# Fitting a helical minibinder to a carboxypeptidase regulatory-like domain

The surface this binder covers has two parts: a proline-rich loop running into a short helix, and a neighboring face of beta strands edged by loops. It belongs to a carboxypeptidase regulatory-like domain-containing protein from Pirellulaceae. Every structure and binding change here is a computational prediction, not a lab observation.

Target: MNRIWQSALALSAIACALWCGGCGSSEPPTGQVAGKVTYQGEPVTKGVVTFVNSETGIGASSELDSSGAYRIESVRAGDYQVAIQPPSAPSPEEMAEGAKAEKSPIPAKYHDPQASGLTATVNEGANTADFDVQ

Starting binder: SERLRRMARQIREIYRLYREELEARKLKNEAHHRLVGAGYDDPELVEEFERNERIEKEKEEEYLAAFYRFKRENQ

Here is the predicted structure of the unmutated complex.
């Protein structure tokens, strides 16, 4: 049987207006973070990498791509606890197009930044943070 | 026909359950935002996040079950 329903809903593209910087004073330093996540040597290709600042508790996150890579464009410099969390379920339209709901392949302790044992230091500019979890 | 009406009901159910899961997802994310802001040290915020996480997982399971049931019954 062919599919009875297909995605006919228009995806809304939300264009974010450029936020101009304020005047004057020193802005907090930020960096970009990129890296890869492996579990027992295999790329983790589904899930979300979350960075939580150890001092402030403020976080940032990025989805893992099909190669196990992630990228976070702007992260306040500092020390972070890191988690690798399960992906969210796809929409009905995405599921109809072949997306699958998949469980995270890694142990649950890595889902919590305070329990994972994963850390990173983010400096101004480009940063690489790879995680090979066991 | 009755087949088409049944399919339409199943599709409406899938979208209803997805909207319920999105609301539970929003509440979980809001609870997580508060927890991240407090630095994971506040036991009441940890409990609130964990409760919302359980609810969101339940809603997700209901949504996915409805989708996969529809797919099985209408192959």
């Amino acid at each position: 049987m062919n599919r009875i329903w297909q995605s006919a809903l228009a995806l809304s593209a939300i264009a974010c207006a450029l936020w101009c910087g304020g005047c004057g004073s020193s802005e907090p330093p930020t960096g970009q973070v990129a890296g890869k996540v492996t579990y027992q040597g295999e790329p983790v290709t589904k899930g979300v990498v979350t960075f939580v600042n150890s001092e402030t508790g403020i976080g940032a996150s990025s989805e893992l791509d099909s190669s196990g890579a992630y990228r976070i464009e702007s992260v306040r410099a500092g020390d972070y606890q890191v988690a690798i969390q399960p992906p969210s379920a796809p929409s009905p339209e995405e599921m109809a197009e072949g997306a699958k709901a998949e469980k995270s392949p890694i142990p649950a302790k890595y889902h919590d930044p305070q329990a994972s044992g994963l850390t990173a230091t983010v400096n101004e500019g480009a940063n690489t943070a790879d995680f090979d979890v066991q | 026909s009755e087949r088409l009406r049944r399919m339409a009901r199943q599709i409406r159910e899938i979208y209803r359950l997805y909207r319920e899961e999105l609301e539970a997802r929003k509440l979980k994310n809001e609870a997580h935002h508060r927890l991240v802001g407090a630095g994971y040290d506040d036991p009441e915020l940890v409990e609130e996040f964990e409760r919302n996480e359980r609810i969101e997982k339940e809603k997700e399971e209901e949504y996915l079950a409805a989708f996969y049931r529809f797919k099985r019954e209408n192959q």

The 75-residue binder lays two helices against the target. Each mutant is made from the running best and compared with it.

## 1. Y15F + H33F

In the binder's first helix, Y15 rests on target P92 and E93 and hydrogen bonds to E93, while H33 has no steady partner. Under Y15F + H33F, predicted binding is better, and both mutations carry forward.

F15 keeps the packing without the bond. F33 covers target T50, V52 and G59, and the pose shifts, bringing binder H32 to target D112. Covering the strands plausibly helps, though neither mutation is tested alone.

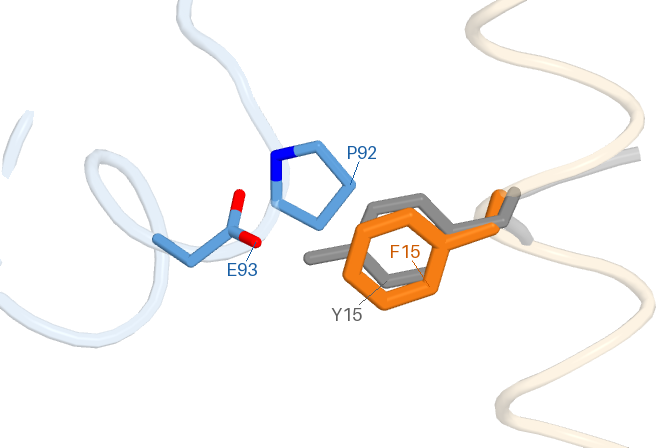
Y15F beside target P92 and E93, with the old binder laid onto the new pose; the old side chain is gray, the new one orange and the target blue. The close-ups each come from a single predicted structure, whose polar contacts are dashed; only those that persist from model to model count as bonds in the text.

## 2. E60D + F67H

On the second helix, E60 touches target A89, and F67 lies against target M95 and A96. Given E60D + F67H, the model expects sharply diminished binding.

It cannot place the mutant confidently. Polar histidine may suit that greasy patch poorly, but the shorter acid could also contribute.

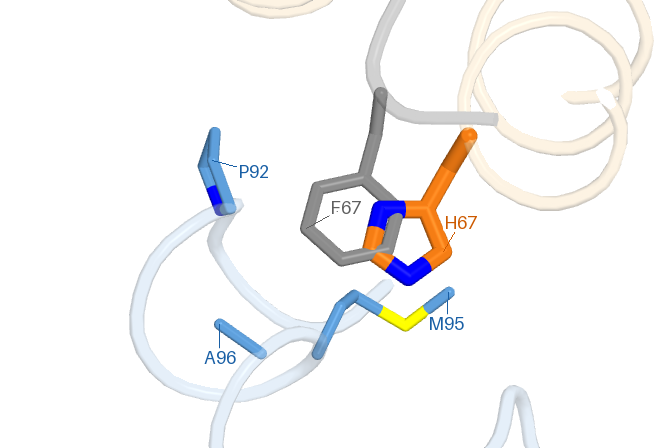
F67H with target P92, M95 and A96.

## 3. F33Y

Binder F33 sits on target T50, V52 and G59. The predicted affinity of F33Y comes out about even with the running best, which stays.

Tyrosine keeps those contacts and adds target G57. The ring seems to do the work, with the hydroxyl merely tolerated.

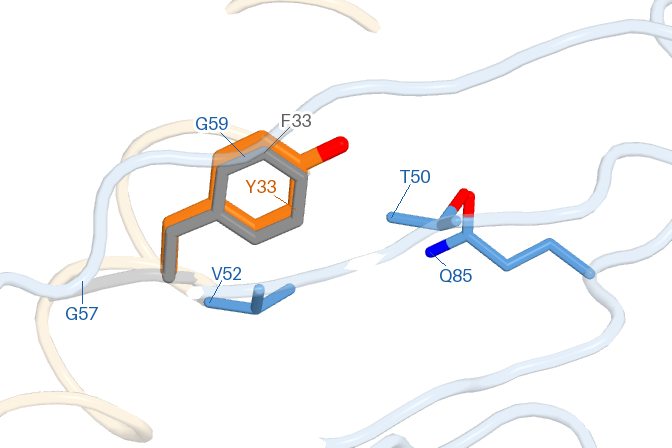
F33Y with target T50, V52, G57, G59 and Q85.

## 4. Y18F

Binder Y18 packs against target S91 and P92. Under Y18F, modelled binding is far worse.

No reliable pose emerges, although only a hydroxyl is gone. That group apparently matters, but Y18's contacts at this stage don't show why.

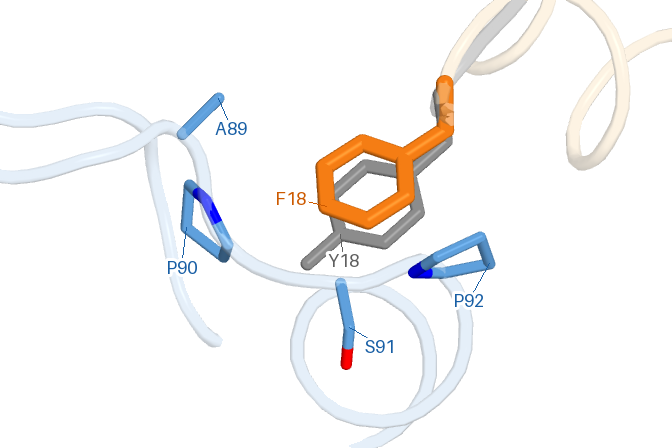
Y18F laid onto the earlier pose, with target A89, P90, S91 and P92.

## 5. G37A

Binder G37 grazes the target from S54 to G57. Given G37A, expected binding drops steeply.

Alanine finds no steady contact, and binder H32 and F33 lose their packing on target D112 and T50, respectively. Even a methyl group may be too much where the helix passes this close.

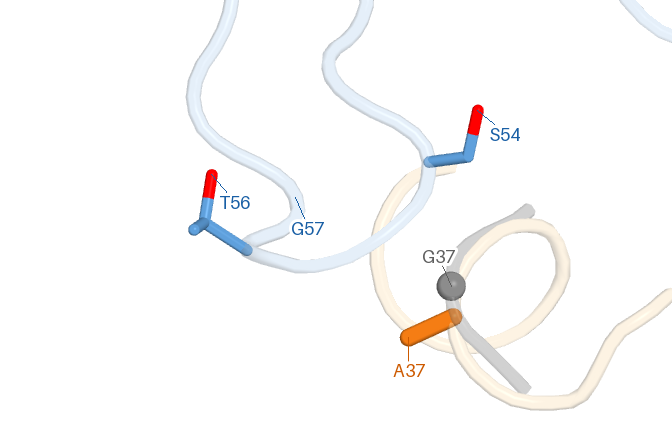
G37A with target S54, T56 and G57.

## 6. L64F

Binder L64 touches only target A101. The computed affinity of L64F comes out ahead, making it the running best.

Phenylalanine keeps A101 and reaches target A89, P90 and M95. The larger ring likely fills a hydrophobic hollow that leucine leaves partly empty.

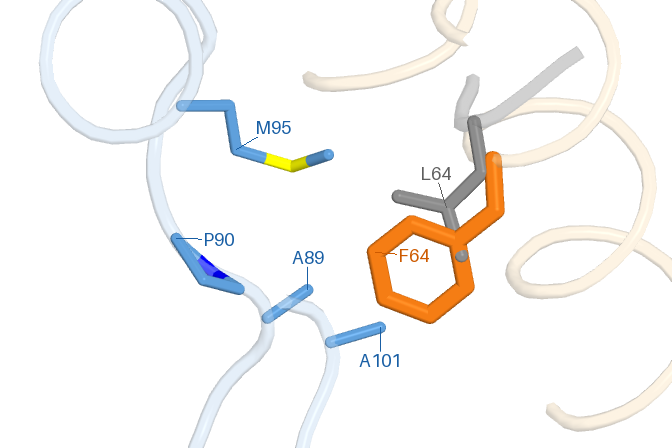
L64F with target A89, P90, M95 and A101.

## 7. Y63M

Binder Y63 packs on target A89 and P92 and hydrogen bonds to the backbone of P90. Under Y63M, binding is predicted to be much worse.

The model finds no convincing arrangement. Methionine offers neither a flat ring nor a hydroxyl, and this loop probably rewards having both.

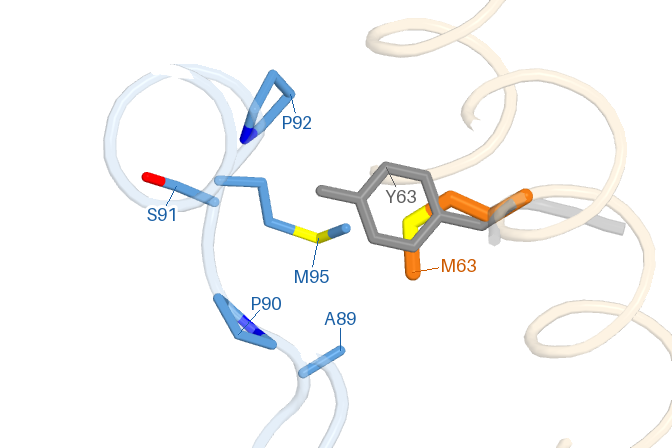
Y63M laid onto the earlier pose, with target A89, P90, S91, P92 and M95.

## 8. E21I + F64I

Binder E21 brushes target A89, while F64 spans target A89, P90, M95 and A101. Given E21I + F64I, the model expects greatly diminished binding.

I21 has no steady partner, and I64 keeps only A89 and A101. The pose shifts, and binder R25 and N29 lose their hydrogen bonds to the target. Losing the ring is a plausible cause, though I21 may share the blame.

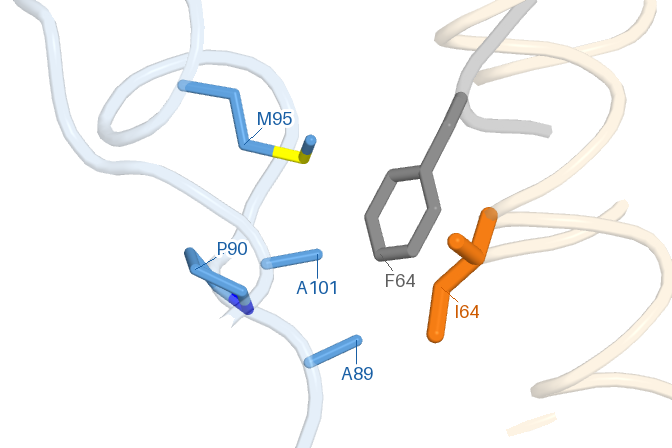
F64I with target A89, P90, M95 and A101.

## 9. F15K + F33I

Binder F15 covers target P92 and E93, and F33 covers target T50, V52 and G59. The predicted affinity of this double mutant falls far behind the running best.

K15 makes no lasting contact, even with acidic E93 available, and I33 touches only target G57. Both parts of the site lose an aromatic partner, and either loss could matter.

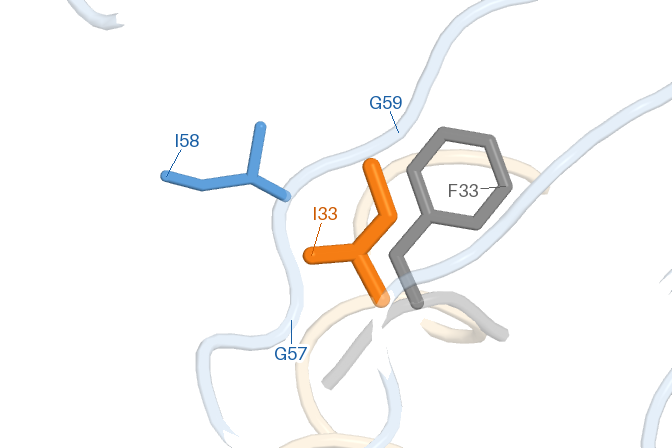
F33I with target G57, I58 and G59, the old binder laid onto the new pose.

## 10. H32N + F67V

Binder H32 hydrogen bonds to target D112 and packs on it and P113; F67 rests on target M95 and A96. Under H32N + F67V, computed binding is far worse.

The pose becomes uncertain. Both replacements are smaller and may fall short of their partners. F67 has now been replaced twice with heavy predicted losses, but never alone.

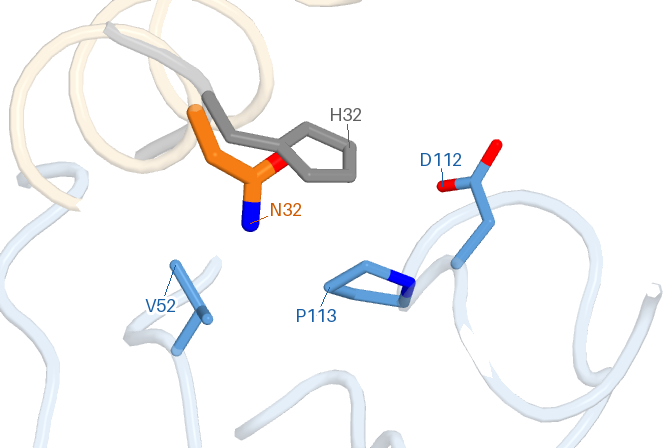
H32N laid onto the earlier pose, with target V52, D112 and P113.

## 11. E21Y

Binder E21 makes only glancing contact with target A89. Given E21Y, the model expects improved binding, and this becomes the running best.

Tyrosine packs on target S88 and A89 and hydrogen bonds to the A89 backbone. Binder Y18 also gains a bond to that backbone and packing on target P90, while binder R25 loses its bond to target P87. Exposed loop backbone seems well suited to a ring tipped with a hydroxyl.

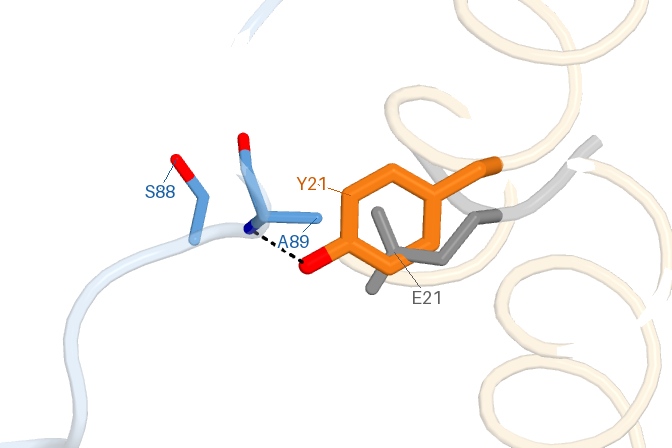
E21Y with target S88 and A89.

## 12. Y18T + V36Y

Binder Y18 now bonds to target A89 and lines P90, S91 and P92, while V36 touches target V52 and P113. The modelled affinity of Y18T + V36Y comes out far behind.

The model cannot settle on a placement. Threonine's hydroxyl probably cannot reach as far as tyrosine's, and Y36 may also crowd the strands.

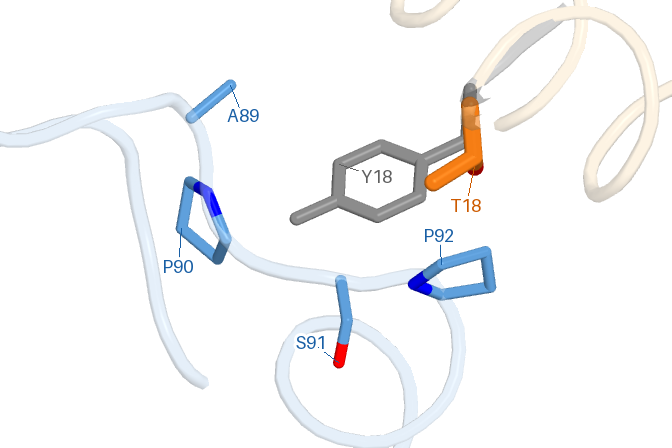
Y18T laid onto the earlier pose, with target A89, P90, S91 and P92.

## 13. R25Y + E60D

Binder R25 hydrogen bonds to the backbone of target P86 and packs on S88; E60 only skims target A89. Under R25Y + E60D, predicted binding is worse.

Y25 keeps the packing but not the bond, D60 still skims A89, and binder Y18 loses its bond to A89. The missing backbone bonds may explain the decline.

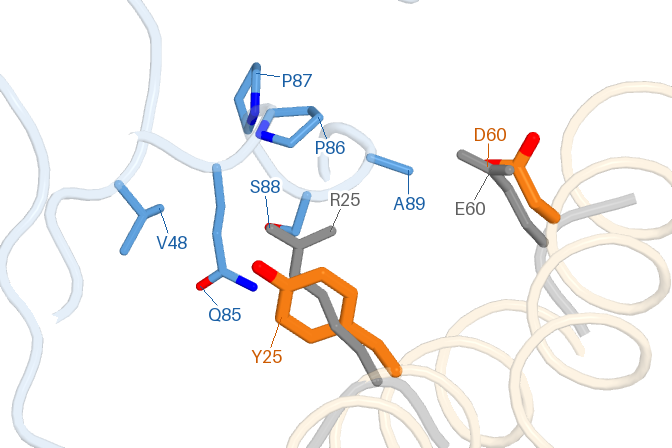
R25Y + E60D with target V48, Q85, P86, P87, S88 and A89.

## 14. N29F

Binder N29 hydrogen bonds to target Q85. Given N29F, expected binding is essentially unaltered, so the running best stands.

F29 packs on Q85 instead, and binder V36 picks up target S54. The new packing seems to roughly repay the lost bond.

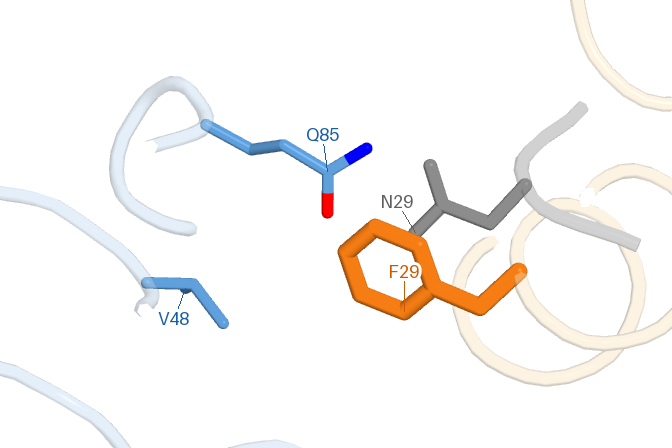
N29F with target V48 and Q85.

## 15. R25K + E60D

Again, binder R25 holds target P86 and S88, and E60 lies at the edge of target A89. The computed affinity of R25K + E60D trails the running best by a wide margin.

K25 touches S88 without bonding to P86, and binder Y21, N29 and F67 each lose a contact. With E60D common to both mutants, lysine fares worse than tyrosine here. Positive charge alone apparently cannot replace arginine's reach and hydrogen bonding, though E60D's own cost is unknown.

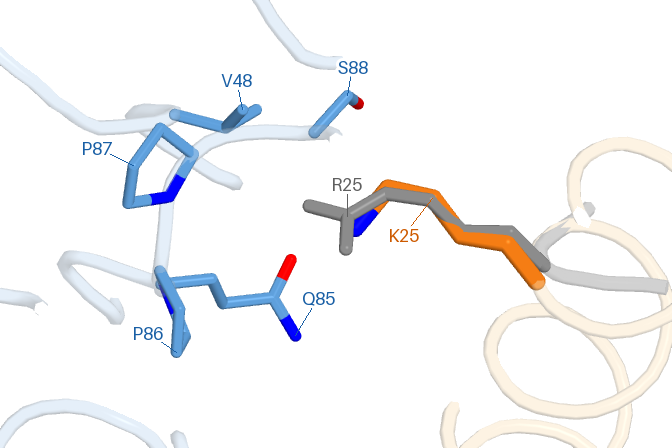
R25K with target V48, Q85, P86, P87 and S88.

## 16. H32Q + Y40G

Binder H32 and Y40 both hydrogen bond to target D112. H32 also packs on it, and Y40, in the binder's loop, leans on target Q114. Under H32Q + Y40G, predicted binding is better, and both are kept.

Q32 bonds to target Q85, which binder N29 releases, and packs on target P113. G40 scarcely meets Q114, but binder V36 moves onto it from P113. Glutamine may fit better, or glycine may relax the loop; the pair leaves this unresolved.

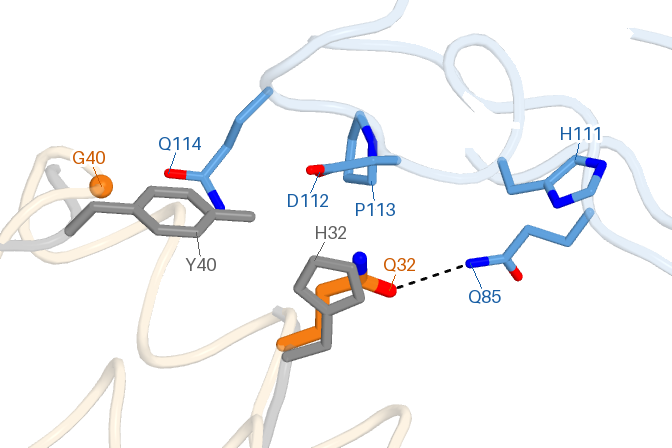
H32Q + Y40G with target Q85, H111, D112, P113 and Q114.

## The best design and what this target wants

The best design carries Y15F + E21Y + H32Q + H33F + Y40G + L64F. It has a confidently modelled interface and is predicted to bind far better than the start.

Final binder: SERLRRMARQIREIFRLYREYLEARKLKNEAQFRLVGAGGDDPELVEEFERNERIEKEKEEEYFAAFYRFKRENQ

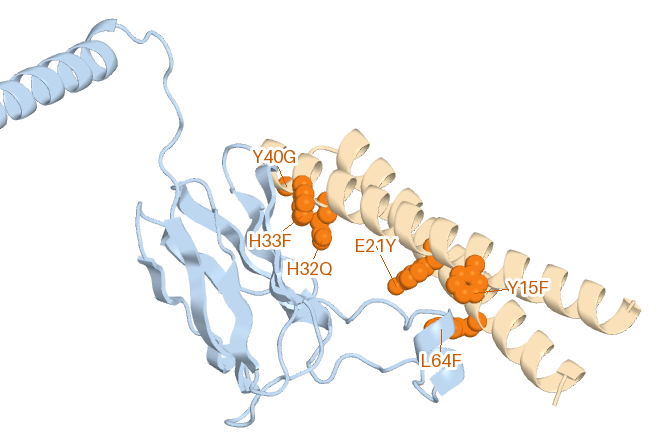
The final complex, with the target pale blue, the binder pale orange and side chains that differ from the start as orange spheres.

Along the target's proline-rich loop, the predictions favor side chains that both pack and hydrogen bond to backbone: tyrosines at binder positions 18, 21 and 63, and arginine at 25. Around the short helix, they favor hydrophobic cover, with F64 reaching target M95 and A101. Binder F15 and F67 complete that cover, though the evidence for them comes from paired mutations.

On the strands, the model prefers phenylalanine or tyrosine at binder position 33 and glycine at 37. Binder Q32 with G40 works as a pair, so bonds to target D112 appear dispensable, and position 29 accepts asparagine or phenylalanine.

The predictions argue against removing Y18's hydroxyl, adding bulk at 37, or swapping the rings around the target's proline-rich loop and short helix for smaller or more flexible side chains.